Minibinder design against a bacterial peptidase C51 domain-containing protein

The target is a peptidase C51 domain-containing protein from bacteria.

Target sequence: MLAVAGAQADAAVREQPRNSNRGPEVDAYLRRAGVHPGLAWCCAFTYWCFDEAAQQAGRINPMFKTAGCLNHWQNAQRQGARRLLARDAVADPSAVPPGAIFIMDFGGGLGHTGFVERIEGGYIHTIEGNTDASQGREGGGVYRLQRKLASINKGFIDYAGV

Starting binder sequence: RRGRMTAEEFQEFMRELAEIAREVIEENEDDDELSGWDMFMAFLSSARDVIDEYFNEDDFEYNSEMYKRIKRMFFRLLRERRR

In silico complex, binder last:
Amino acid sequence: MLAVAGAQADAAVREQPRNSNRGPEVDAYLRRAGVHPGLAWCCAFTYWCFDEAAQQAGRINPMFKTAGCLNHWQNAQRQGARRLLARDAVADPSAVPPGAIFIMDFGGGLGHTGFVERIEGGYIHTIEGNTDASQGREGGGVYRLQRKLASINKGFIDYAGV
Amino acid sequence: RRGRMTAEEFQEFMRELAEIAREVIEENEDDDELSGWDMFMAFLSSARDVIDEYFNEDDFEYNSEMYKRIKRMFFRLLRERRR
Repeated sequence: MLAVAGAQADAAVREQPRNSNRGPEVDAYLRRAGVHPGLAWCCAFTYWCFDEAAQQAGRINPMFKTAGCLNHWQNAQRQGARRLLARDAVADPSAVPPGAIFIMDFGGGLGHTGFVERIEGGYIHTIEGNTDASQGREGGGVYRLQRKLASINKGFIDYAGV
Repeated sequence: RRGRMTAEEFQEFMRELAEIAREVIEENEDDDELSGWDMFMAFLSSARDVIDEYFNEDDFEYNSEMYKRIKRMFFRLLRERRR
């Protein structure tokens, strides 16, 4: 799934219009997750990538089907995924494998999510949808970012053993 | 569990968030190493108590619409400050 996510970032998938939560790729992410276009799509992007990777490999997609990142956190273990709490990841970053899904929780059901590509020196290198690394010049889209590991306040979901 | 905000509650909610957003932008605008997205994440963290007070966490469609409005408001304030 990281190769699938990376290809979307390399293609510079963007919202159309800018910052609309819309666009041909964005709408497809949301549709795959079973929701209407125009919604927050960071979690739908991760689901879409897992589903594409499973189809390319001829395998069943292991990811819990949802467009809600906190709903994903609450239900991932039903699929057999491992959850790693944020404080445990800070204590042992090597426990977070490439392809893990980070979860940030902002209260009130608001959250953000994306893929971990790798962790180096207290930073995670991510591939994320529904974000903007262009400072507004290109708008929301799929981007590679760096974040402090400690800024991930909820935890990580790992499907590697599923 | 809190239901969806009334129009009056929403106006107050957004006013409180705008105040927090302005403070975060002012505190961080001279730091060349912070992206707009970094400032937005700091803002959401600072606003957690207000978000928790007003949101029904089970209402994905409503919260998704509110997230879009919050993000739009934040980056509008950031652009206005940078002019």

All structures and effects described here are computed predictions, and no binding was measured.

The first variant, N56→Q in a binder loop, is predicted to bind far worse than the starting design. N56 only grazes target G108, yet with glutamine the binder cannot be placed reliably. So light a contact does not explain the loss, though asparagine may suit the loop's shape. The starting design remains the template, the best design so far and the one that receives the next mutation.

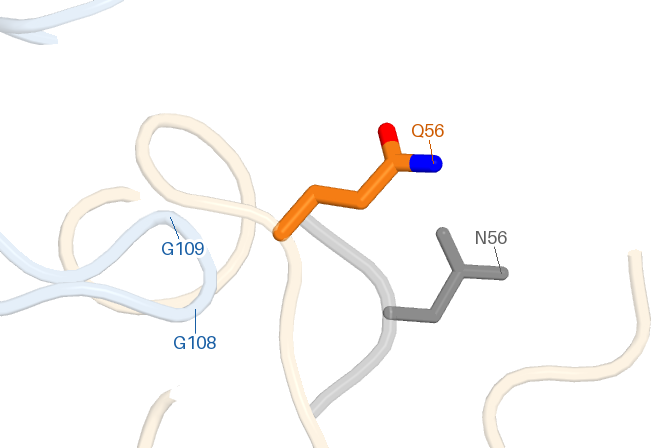
N56→Q near target G108 and G109, overlaid on the earlier pose, with the old side chain gray, the new one orange and target residues blue. Throughout, dashed lines are the polar contacts of just the one model drawn; some don't hold up in repeat predictions, and the text doesn't count them.

With N28→D in the binder's first helix, the modelled interface improves. Neither residue makes lasting contact with the target, so the effect is presumably indirect. Elsewhere, binder E61 settles against target L39 and binder R72 hydrogen-bonds to the backbone of target N19, while binder I51 and F60 lose touch with target G107 and G68, respectively. D28 joins the template.

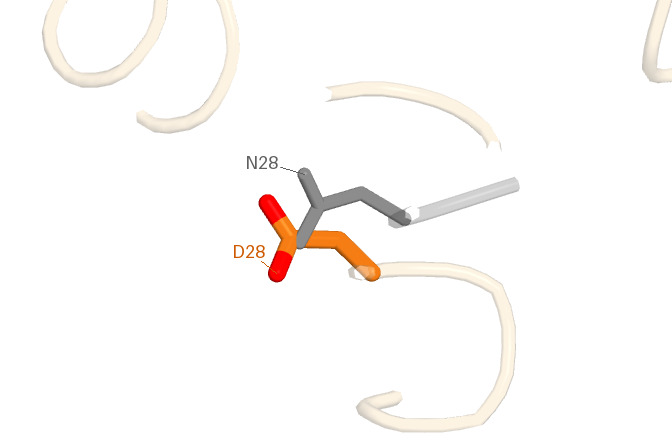
N28→D, with no target residue near enough to be drawn.

Predicted affinity decreases sharply with E61→L in the binder's third helix. Glutamate lies against target L39, and although leucine might seem a natural partner there, the variant has no dependable docked position. A partly exposed site may need the charged tip. E61 stays.

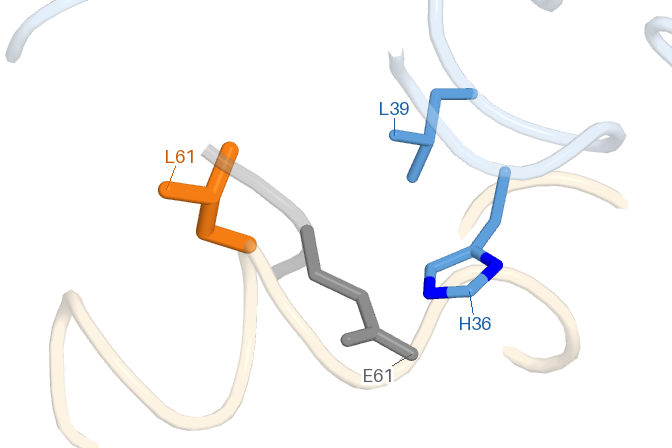
E61→L beside target H36 and L39.

The neighboring mutation F60→D makes the modelled interface deteriorate badly. The phenylalanine ring covers target L39, A40 and A67, whereas aspartate hardly reaches L39, and binder N63 loses its hydrogen bond to the backbone of target G108. A short, charged group is probably a poor cover for this nonpolar patch. The template keeps F60.

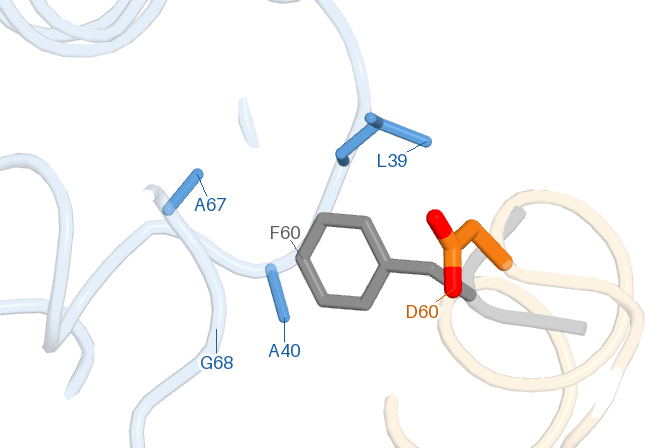
F60→D with target L39, A40, A67 and G68.

A variant with I51→N in the binder's second helix is predicted to bind better. Isoleucine rests on target L110; asparagine instead hydrogen-bonds to the backbone of target F106 and lies against G107. An amide suits exposed backbone, which may explain why the trade pays despite losses elsewhere, including binder R48's hydrogen bond to the backbone of target D105. Binder M41 also gains contact with target H112. N51 is carried forward.

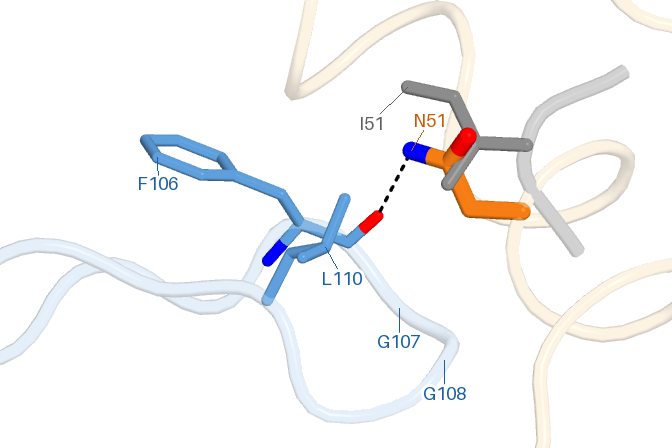
I51→N among target F106, G107, G108 and L110.

One turn earlier in that helix, A47→N decreases predicted affinity. Neither side chain engages the target consistently. Binder R48 regains its hydrogen bond to target D105 and binder N51 reaches target L110, so the contacts do not account for the decline. Asparagine favors helices less than alanine does, which may be the cost. A47 is retained.

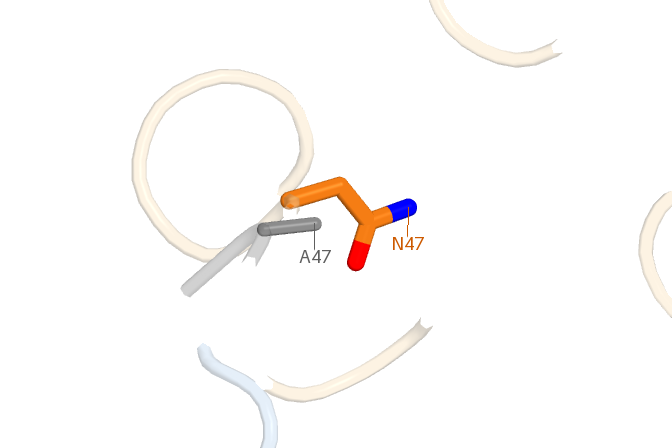
A47→N, with no target residue within drawing range.

The binder loop mutation F55→K is predicted to bind much worse. Phenylalanine lies over target G108 and L110, and with lysine no convincing complex forms. A flat ring can sit close against glycine and shield leucine, a role that a flexible, charged chain probably cannot fill. F55 remains.

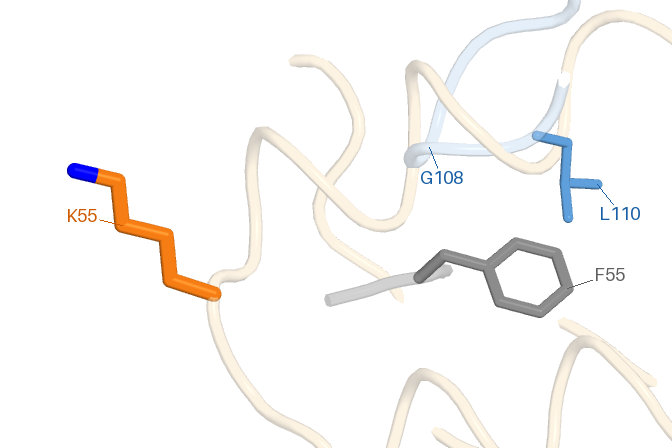
F55→K overlaid on the earlier pose, near target G108 and L110.

For M41→D in the binder's second helix, the modelled interface deteriorates severely. Methionine nestles against target M104, F106 and H112, while aspartate finds no stable partner and the binder shifts position. Binder W37 loses its hydrogen bond to target T131, and binder D38 its salt bridge to target R147. In this pose, nothing appears to replace the lost nonpolar packing. The template is unchanged.

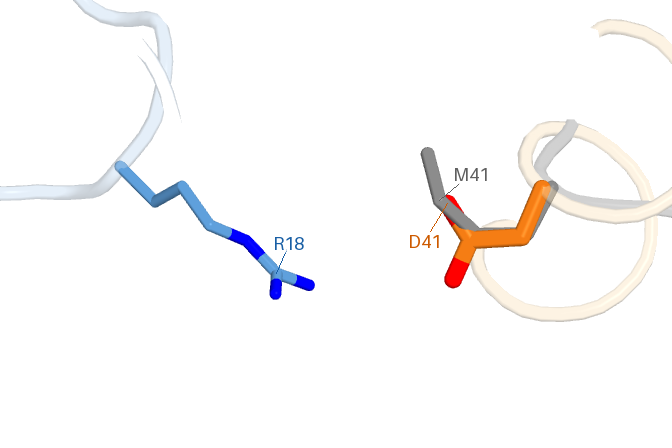
M41→D near target R18, with the old binder overlaid on the new pose.

Predicted affinity increases with L44→M, also in the second helix. Both residues lean on target F106 and no other contact changes, so the cause is uncertain. Unbranched methionine, with its polarizable sulfur, may fit the aromatic ring more closely. M44 enters the template.

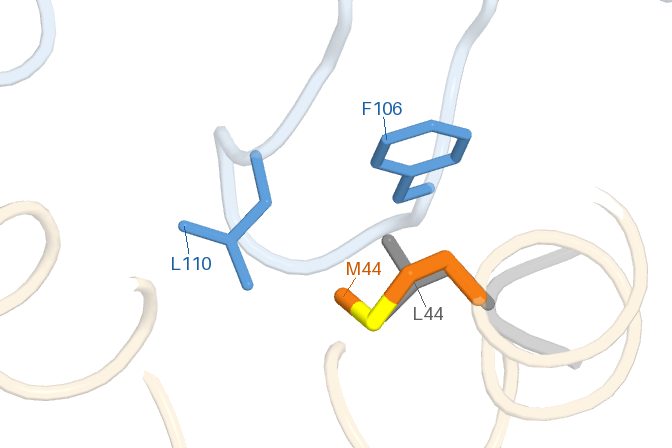
L44→M beside target F106 and L110.

The next variant, R48→V in the same helix, is predicted to bind far worse. Valine touches target F106 and G107 just as arginine does, and binder W37 and E57 even gain contacts, so the pairings alone offer no explanation. Arginine's length, its charge near target D105 or its stronger preference for helices could each matter. R48 is kept.

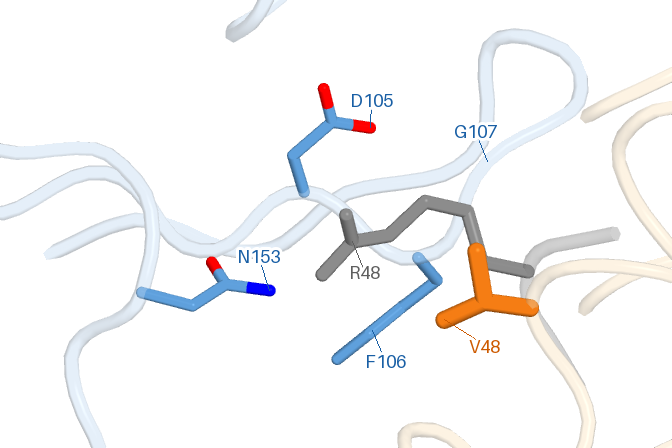
R48→V with target D105, F106, G107 and N153.

When M41→D is made on the template that now carries M44, predicted affinity is about unchanged. Aspartate gives up target F106 and H112 but touches M104 and S151 and forms a salt bridge with target R147, which binder D38 releases as it hydrogen-bonds to the backbone of target K148. This new pairing may offset the lost packing. The two templates differ only at position 44, so the mutation's effect seems to depend on its neighbor and the resulting pose. With no gain, M41 stays.

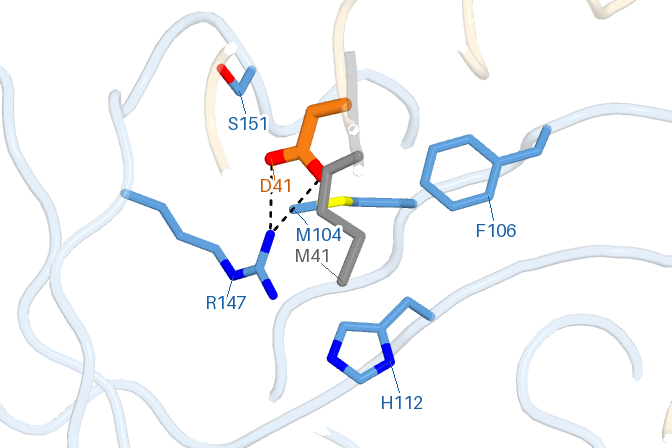
M41→D among target M104, F106, H112, R147 and S151.

The modelled interface holds roughly level with D52→N in the binder's second helix. Both residues lie against target G107 and hydrogen-bond to the backbone of G108, although binder R48 slips off G107 in the variant. The hydrogen bond seems to matter more than the charge. The template retains D52.

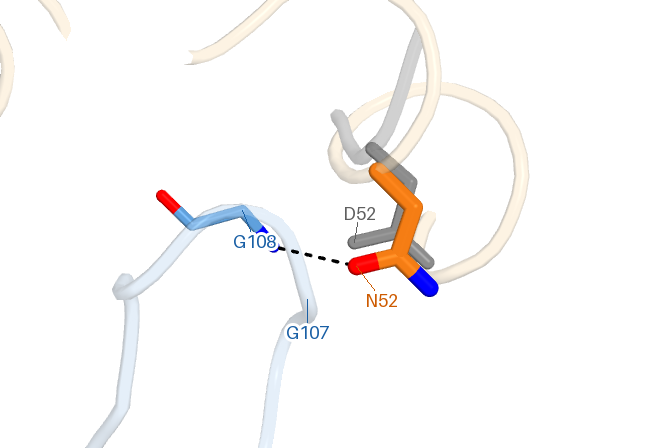
D52→N beside target G107 and G108.

With M44→R, predicted affinity decreases steeply. Methionine rests on target F106, but arginine leaves the binder without a trustworthy pose. Since both leucine and methionine are accommodated, this site probably needs a nonpolar side chain and resists a bulky charge. M44 is kept.

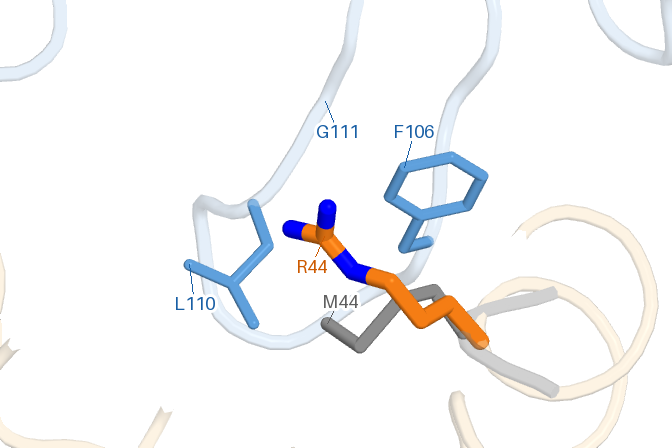
M44→R near target F106, L110 and G111.

A variant with K68→H in the binder's third helix is predicted to bind about as well as the template. Lysine lies along target N19 and S20, histidine only brushes N19 and N21, and binder F60 loses contact with target A40. This polar edge appears to contribute little. K68 stays.

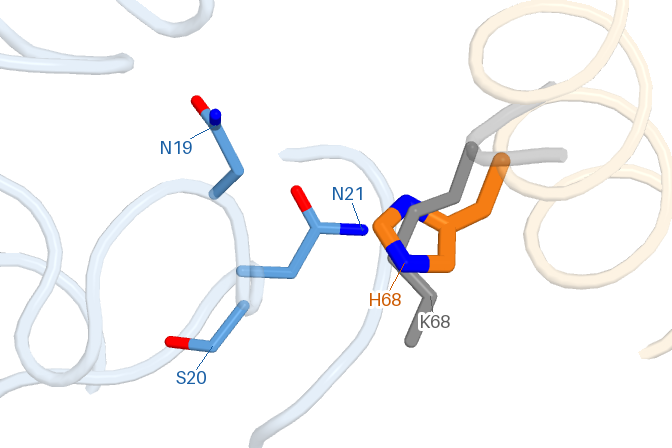
K68→H with target N19, S20 and N21.

On A47→G in the second helix, the modelled interface deteriorates drastically. Alanine makes only a faint contact with target F106, yet with glycine the docking becomes unreliable. Glycine, like the asparagine tried here, is a poorer helix former than alanine, suggesting that this position supports the helix facing the target. A47 remains.

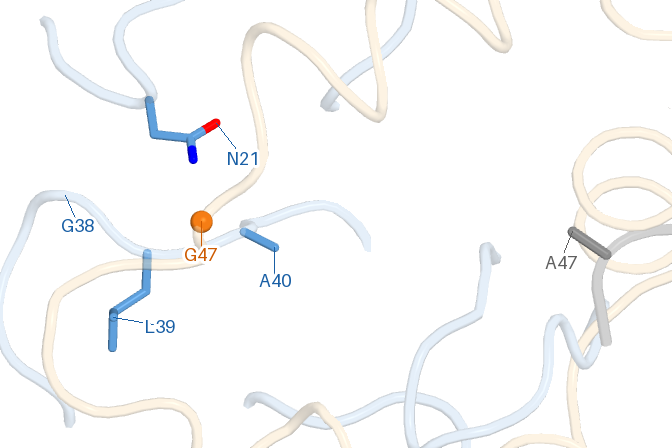
A47→G overlaid on the earlier pose, with target N21, G38, L39 and A40.

The best design overall combines N28→D, I51→N and L44→M. It is predicted to bind far better than the starting design, and its interface is modelled with confidence.

Final binder sequence: RRGRMTAEEFQEFMRELAEIAREVIEEDEDDDELSGWDMFMAFMSSARDVNDEYFNEDDFEYNSEMYKRIKRMFFRLLRERRR

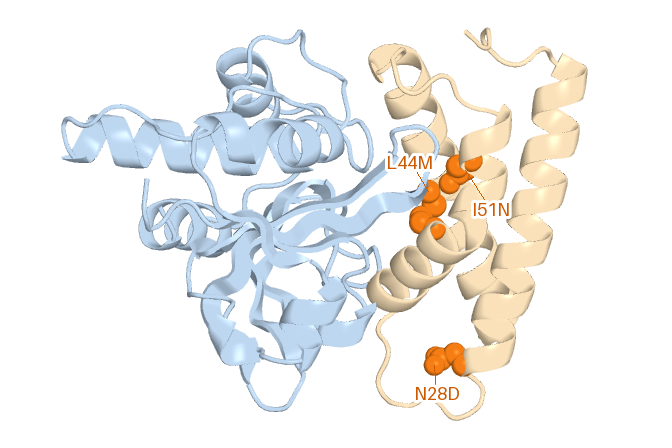
The final complex, with the target pale blue, the binder pale orange and the side chains that differ from the start as orange spheres.

The predictions favor a binder that surrounds the target stretch from M104 to L110. Target F106 wants nonpolar packing, with methionine preferred over leucine at binder position 44 and further contact from binder M41, R48 and Y67. The exposed backbone of target F106 to G108 suits short polar side chains: asparagine at binder position 51, aspartate or asparagine at 52, and N63, which was not varied. Aromatic rings are favored at binder position 55, over target G108 and L110, and at 60, over target L39, A40 and A67. Binder W37 against target T131 and binder D38 paired with target R147 hold one end of the modelled interface, though neither was tested directly.

The predictions also favor keeping binder A47, R48, N56 and E61 and using aspartate at 28, although contacts explain these preferences poorly, while position 68 tolerates histidine. They argue against charged replacements at binder positions 44, 55 and 60 and weak helix formers at 47. Aspartate at 41 is risky: it breaks even in the model only alongside M44, where it pairs with target R147.